Side chains at the interface of a minibinder and a thioredoxin domain-containing protein

The surface our binder covers at the outset is formed by a helix and tail at the C-terminal end of the target, together with a loop from near its N-terminus. It mixes hydrophobic side chains with several lysines. The target is a thioredoxin domain-containing protein from Gammaproteobacteria, and the binder is a helical protein of 89 residues. All structures and binding effects here come from computation, and none has been measured at the bench.

Target sequence: MNNATHSRGTTNHGKFLDEEININLNNQDEHWALLQVLPIECDLKCQDNTYMLRQVNTLLGKNMDRVQRYILFNRSYENQYQYLNNYPKVIVLDKPETLYNKLSKMDDGIFIVDPFGKIILGYNQNFEAKGLLKDLKKLLKYSKI

Starting binder sequence: MADEERDERAQEAFRRLQREAREDPELSRQIRRISQAYLEIEDEADAERFRELVEELAEALSAKGFDPDVVAALVRAYRELADEVLSEE

In silico complex, binder last:
């Protein structure tokens, strides 16, 4: 028995935040962002999500340079994130611990951020990469208008 | 080219819309509803719901005194987005 609701990909889309949150990404004109907020212990799934976000960025093709990948972690635990050496194009954000604490308490750990620093969509660690890619492509097309 | 000029007019209209929404909570809520509906477009029924929300925005902008040509550019741009999403699926 096929469940049409199950096949519609209801788990593929990000969620808009209930609260408006702005991250001051300096004067980044016209760049969108993929932000990953790392838990204190970034296990293999967490590290795999860093890899998957790189794959999403690459799959944007000619639009790849319109999206910058960022990571935010608790700076007191910096030495636990050595795996990031494999990701030289990722920018580690230098932001107050209060921002980290706020974002790390959310169910989401992955965010799409617009060029003005506004968080648009959130995704939990079990996100579907194809759904995020689809959302991001739609947002990039929207912004070209 | 005409398409390039129309794109620039639509882009300017969206920037003005975003600026107005920063100080207008009701407008900001309408834009959020439109954005959510856009991302959720999977079929023609979804696109129809999206277009209805765009029409509500157009009415609100007209009531706020937006230039009719700006409102028309926004509506056209939104509708083209929905058509493109459906054609790409």
């Amino acid at each position: 028995m096929n469940n049409a609701t199950h096949s519609r990909g209801t788990t593929n889309h990000g969620k808009f935040l209930d609260e408006e949150i702005n991250i001051n990404l300096n004067n980044q004109d016209e760049h969108w962002a993929l932000l990953q907020v790392l838990p204190i212990e970034c296990d293999l799934k967490c590290q795999d999500n860093t890899y998957m976000l790189r794959q999403v960025n690459t799959l944007l093709g000619k639009n790849m340079d319109r999206v910058q990948r960022y990571i935010l972690f608790n700076r007191s635990y910096e030495n636990q994130y050595q795996y990031l050496n494999n990701y030289p194009k990722v920018i580690v954000l230098d932001k107050p611990e209060t921002l980290y604490n706020k974002l790390s308490k959310m169910d989401d750990g992955i965010f799409i951020v617009d060029p003005f620093g506004k968080i648009i969509l959130g995704y939990n660690q079990n996100f579907e990469a194809k759904g995020l890619l689809k959302d991001l492509k739609k947002l990039l097309k929207y912004s070209k208008i | 080219m005409a398409d390039e000029e129309r794109d620039e007019r639509a882009q300017e209209a969206f920037r003005r819309l975003q600026r107005e929404a920063r100080e207008d909570p009701e407008l900001s809520r309408q834009i959020r509803r439109i954005s959510q509906a856009y991302l959720e477009i999977e079929d023609e029924a979804d696109a129809e719901r999206f277009r209805e929300l765009v029409e509500e925005l157009a009415e609100a902008l007209s009531a706020k005194g937006f230039d009719p040509d700006v409102v028309a550019a926004l509506v056209r741009a939104y509708r083209e987005l929905a058509d493109e999403v459906l054609s790409e699926e």

Initially, the binder's second helix lies across target F16, L121, K138, L139 and Y142. Its fourth helix meets target K138, K141, Y142 and I145, and its first helix also reaches I145. Each round makes one or more substitutions in the working design, the best so far, and is judged against it.

Round 1 makes L39→F, and computed binding goes down. Binder L39 nestles among target F16, L121, K138 and L139, and its backbone hydrogen-bonds to K138. With phenylalanine, the binder cannot be placed reliably. The ring may be too bulky for the site as this design approaches it.

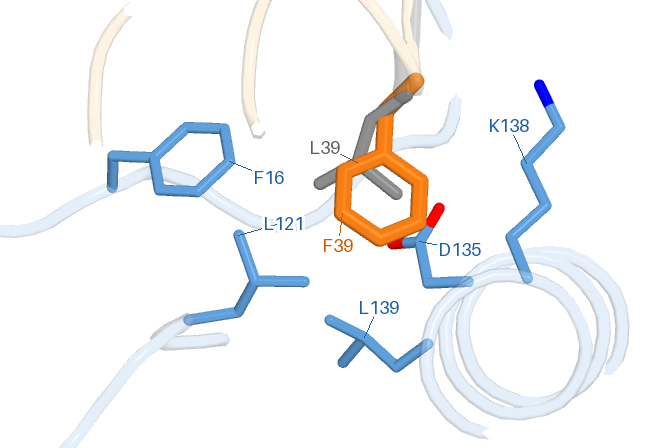
L39→F beside target F16, L121, K138 and L139, with the old side chain gray, the new one orange and target residues blue. In every panel, a dashed line is a polar contact in that particular model; the discussion ignores those that don't recur across predictions.

Round 2 tries Y38→W, which is predicted to be harmful. Binder Y38 rests against target K138 and Y142 and hydrogen-bonds to the K138 backbone. The variant has no dependable placement, perhaps because tryptophan is larger and lacks the hydroxyl.

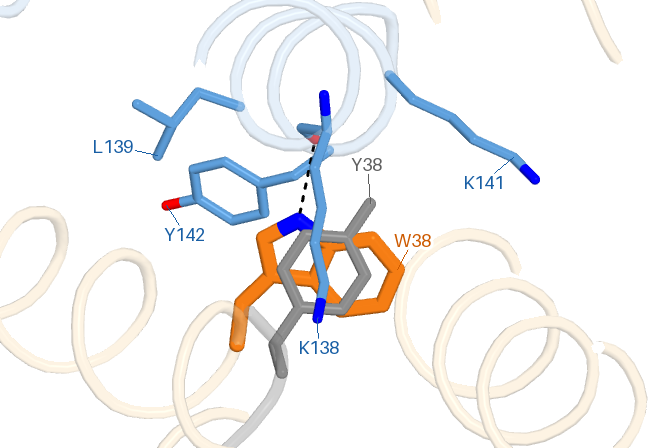
Y38→W near target K138 and Y142.

In round 3, E89→Q is predicted to be harmless, though no better, and is not kept. Binder E89 forms a salt bridge with target K134, whereas the neutral glutamine finds no lasting partner. An ion pair at a flexible chain end probably contributes little.

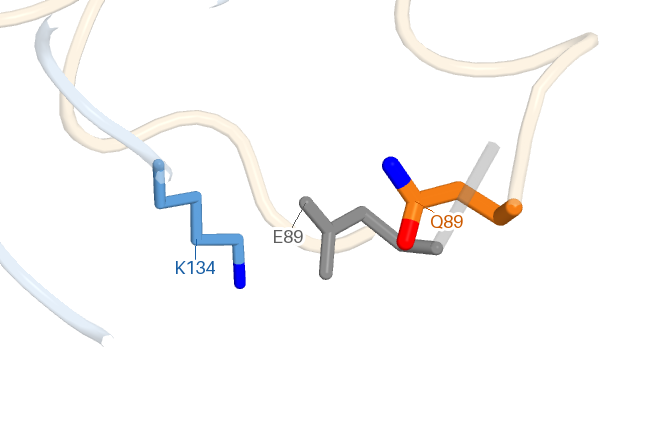
E89→Q near target K134.

Round 4 brings R32→E, and the variant is predicted to bind worse. Binder R32 only grazes target L17 and D18, yet the variant's position becomes uncertain. So light a contact explains little, although a glutamate could be repelled by the acidic D18.

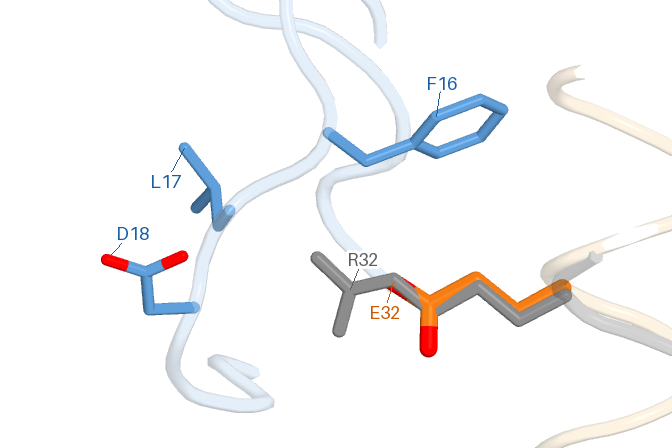
R32→E, overlaid on the earlier design's pose, near target F16, L17 and D18.

In round 5, I41→D is expected to reduce affinity. Binder I41 hydrogen-bonds to target K138 through its backbone, which aspartate could also do, so the contacts do not explain why the complex becomes poorly defined. The substitution may disturb the binder's own loop.

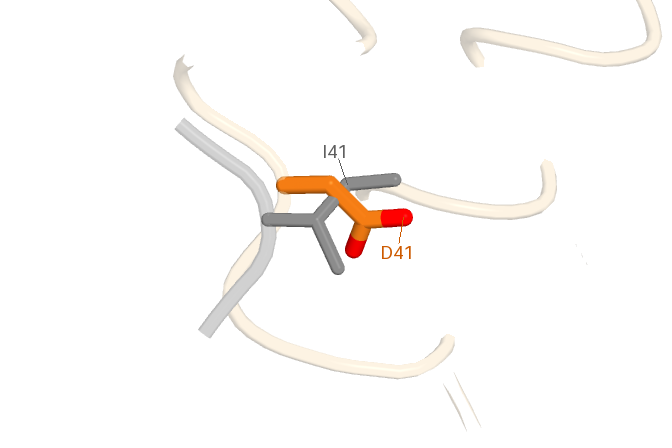
I41→D, with no target residue close enough to be drawn.

Round 6 tests L39→Y, and computed binding falls. No convincing arrangement replaces the leucine's contacts with target F16, L121, K138 and L139. Tyrosine presumably poses the same difficulty as phenylalanine in this design, while adding a polar hydroxyl to a largely greasy site.

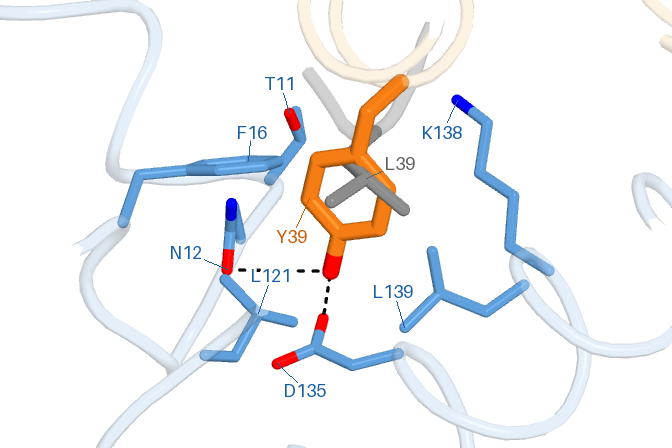
L39→Y near target F16, L121, K138 and L139.

With Q36→L in round 7, computed binding stays about level. Both side chains lean on target F16, which suggests that the contact does not depend on the amide. The starting sequence remains the working design.

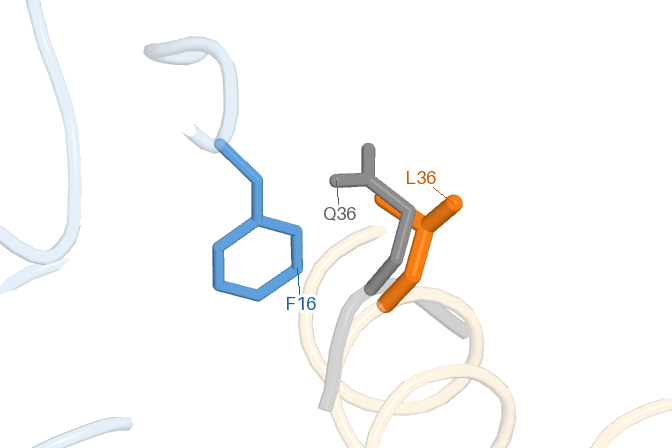
Q36→L beside target F16.

Round 8 combines Q18→G with L39→F, and the pair is predicted to be helpful. The binder shifts on the target. Its F39 retains the leucine's contacts with target F16, K138 and L139, leaves L121, and reaches N12 and D135. Binder G18 just brushes target F116, where the glutamine had no steady partner. Elsewhere, binder F14 gains target F116 and S143, binder R15 gains target E30, and binder I41 loses its hydrogen bond.

Since L39→F alone lowers computed binding, its effect depends on position 18. Removing that side chain may let the first helix settle in a way that accommodates the ring, but Q18→G is never tested alone. Both substitutions enter the working design.

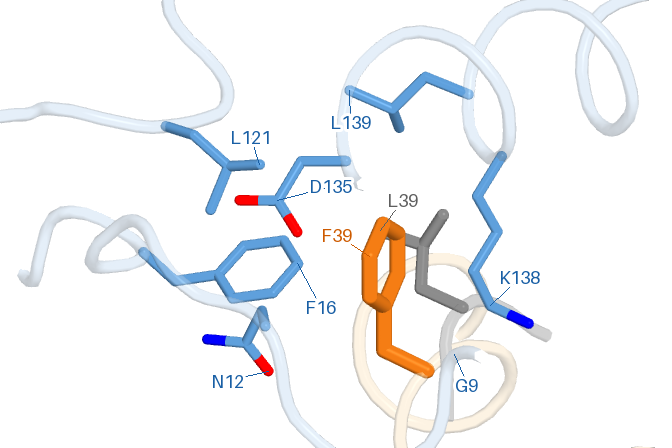
L39→F among target N12, F16, D135, K138 and L139.

Round 9 makes Y38→S, and computed binding goes down sharply. In the shifted arrangement, binder Y38 still lies against target K138 and Y142. Serine is probably too short to cover them, and the variant cannot be positioned with confidence.

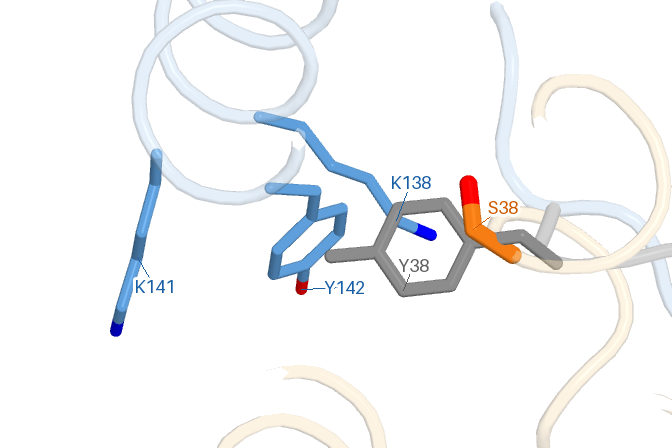
Y38→S near target K138 and Y142.

In round 10, F39→L, Y78→L and E89→R together are predicted to bind worse. Binder F39 sits by target F16 and L139, binder Y78 touches target Y142, and binder E89 no longer has a partner. The variant finds no clear placement. Losing aromatic surface is a plausible cause, but the substitutions cannot be separated.

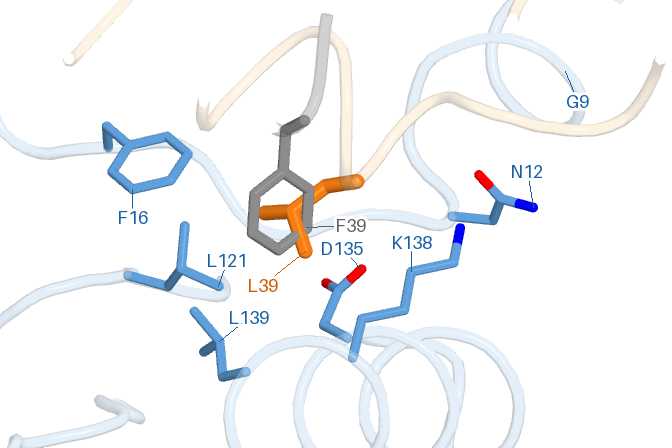
F39→L near target N12, F16, K138 and L139.

Round 11 applies F14→D, R15→E and F39→A, which are expected to reduce affinity greatly. Binder F14 contacts target F116, S143 and I145, binder R15 pairs with target E30, and binder F39 occupies the site by target F16. The variant removes both rings and reverses a charge facing E30. Any of these could account for its uncertain placement.

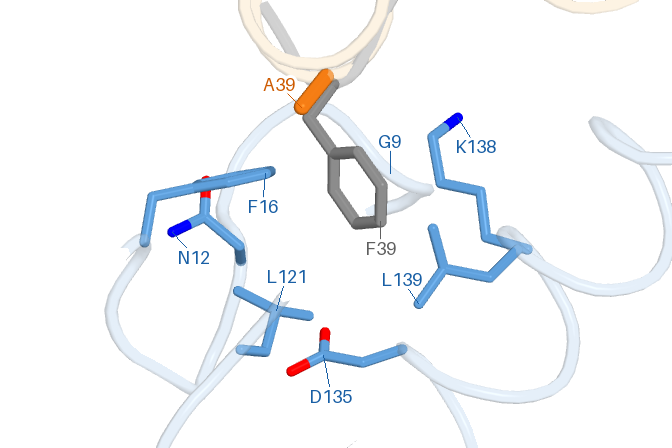
F39→A, overlaid on the earlier design's pose, near target F16, K138 and L139.

Round 12 pairs R15→E with Y38→H, and the result is predicted to bind far worse. Glutamate cannot replace the arginine's salt bridge with target E30, and histidine offers target K138 and Y142 a smaller, more polar ring. No reliable complex emerges, and we cannot apportion the loss.

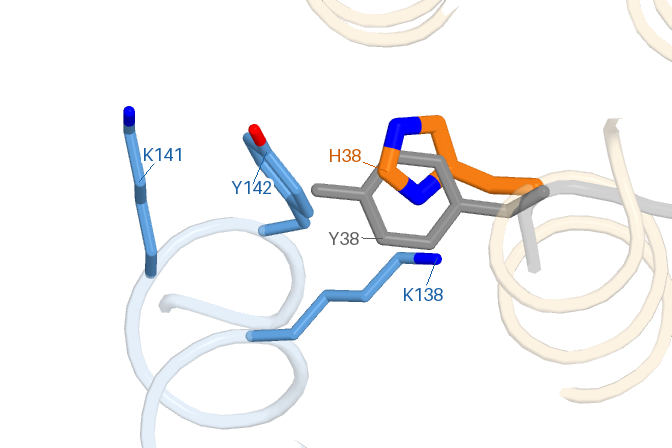
Y38→H near target K138 and Y142.

In round 13, R22→Q raises computed binding. Both side chains touch target F116, but glutamine adds a hydrogen bond to its backbone, which likely suits the reach of the shorter amide. Binder F14 meanwhile trades target F116 for K144. The working design takes Q22.

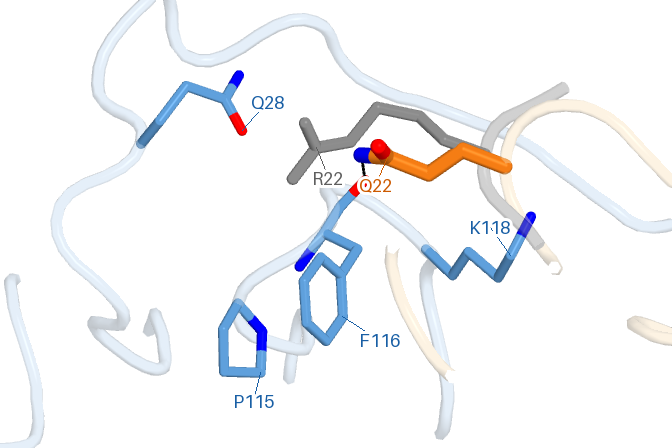
R22→Q near target P115, F116 and K118.

Round 14 introduces S35→L, which is expected to enhance affinity greatly. Binder S35 touches and hydrogen-bonds to target Y142. Leucine gives up the bond but fits against target F16, I120, L139 and Y142, and burying this hydrophobic patch probably outweighs the loss. Binder R19 gains a salt bridge with target D29, and binder Y38 regains its bond to the target K138 backbone. Binder I34 and E42 lose touch with target Y142 and G9, respectively. L35 is carried forward.

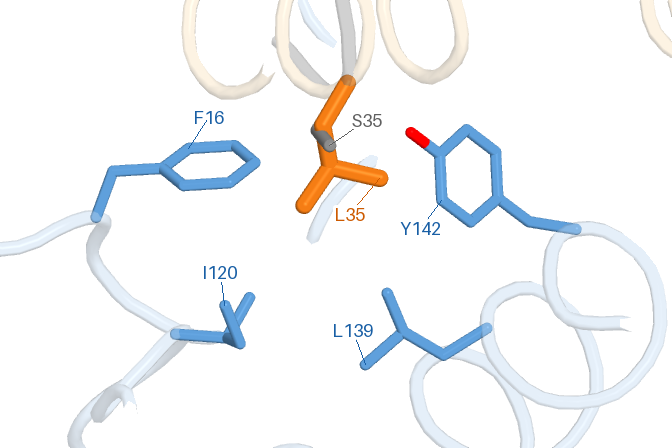
S35→L among target F16, I120, L139 and Y142.

In round 15, L81→F is predicted to be harmful. Binder L81 lies against target K141 and Y142. Phenylalanine contacts Y142 and K144 instead, and binder Y78 loses its hydrogen bond to target Y142. The larger ring seems to unsettle the fit around that target tyrosine.

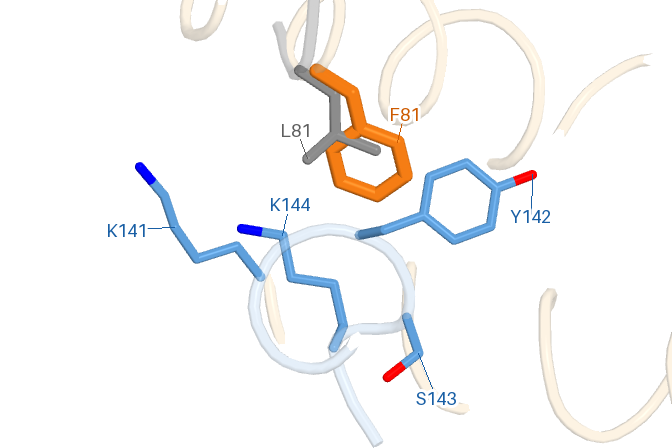
L81→F near target K141, Y142 and K144.

Round 16 makes E8→R, F14→E and D43→G, and computed binding goes up. Binder F14 simply rests on target K144, whereas E14 hydrogen-bonds to S143 and the K144 backbone and touches I145. Binder D7 gains a salt bridge with target K144, and binder Q11 meets target I145. Binder R19 switches from target D29 to E30, while binder Y38 loses its bond to the target backbone. Positions 8 and 43 have no steady contact before or after. That makes E14 the tempting explanation, but nothing isolates it. All three join the working design.

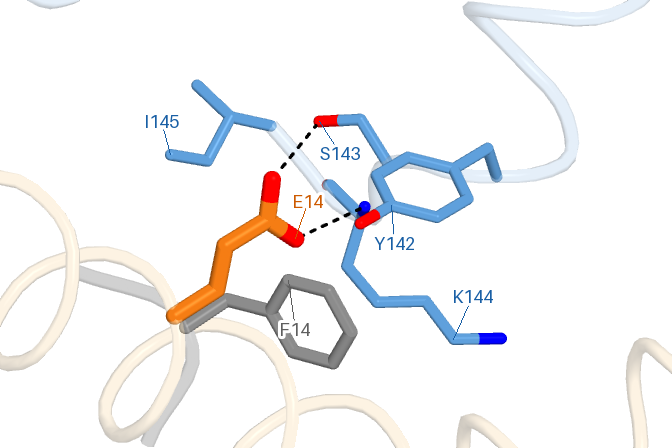
F14→E beside target S143, K144 and I145.

Round 17 tries Q11→K, E14→D and L81→Y, and computed binding drops steeply. Binder K11 still touches target K144 but loses the glutamine's bond to its backbone and the contact with I145. The shorter binder D14 keeps its bond to the target K144 backbone but no longer reaches S143. Binder Y81 gains hydrogen bonds to the backbone of target K141 and Y142, and binder R15 gains contact with target E30. However, binder D7 and E40 part from target K144 and T10, respectively. A weaker hold on the tail may outweigh the gains, though no single substitution can be blamed.

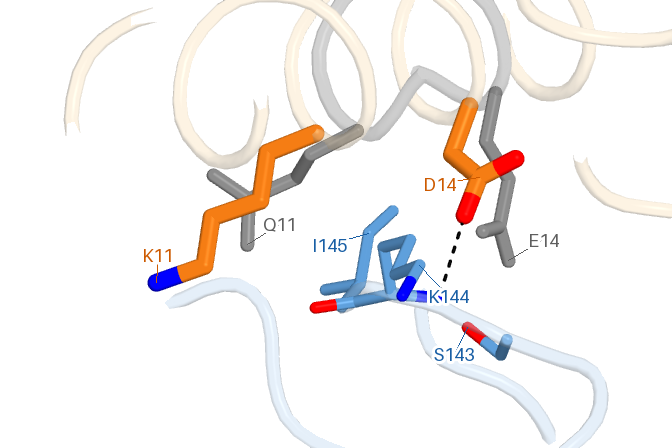
E14→D and Q11→K beside target S143, K144 and I145.

The best design overall comes from round 16 and carries E8→R, F14→E, Q18→G, R22→Q, S35→L, L39→F and D43→G. It is predicted to bind far better than the start, and its interface is modelled with confidence.

Final binder sequence: MADEERDRRAQEAERRLGREAQEDPELSRQIRRILQAYFEIEGEADAERFRELVEELAEALSAKGFDPDVVAALVRAYRELADEVLSEE

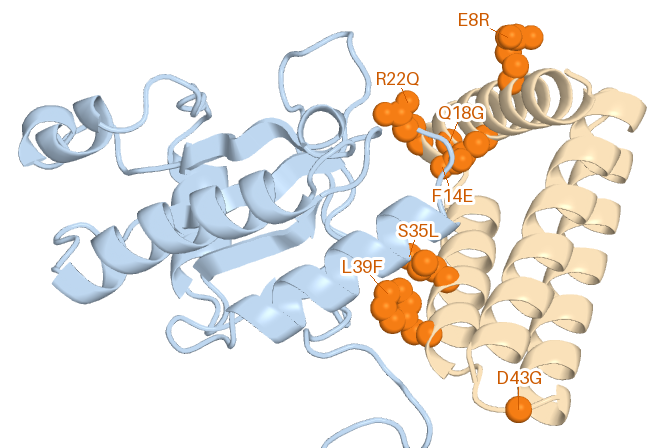
The final complex, with the target pale blue, the binder pale orange and side chains that differ from the start as orange spheres.

For this target, the predictions favor a hydrophobic center on the binder's second helix. Leucine at 35 covers target F16, I120, L139 and Y142, and tyrosine at 38 lies against target K138 and Y142. Phenylalanine at 39 is favored in company with glycine at 18. Binder Y78 and L81 complete the fit around target Y142.

Around this center, the favored design uses polar side chains of suitable reach. Binder Q22 bonds to the target F116 backbone, binder R15 and R19 pair with target E30, and binder D7, Q11 and E14 hold the target's tail from S143 to I145. Binder positions 36 and 89 tolerate the changes tried. The predictions argue against replacing binder Y38, placing aromatic rings at 81, or putting acids at 32 or 41. They also disfavor an acid at 15, although that is tested only alongside other substitutions.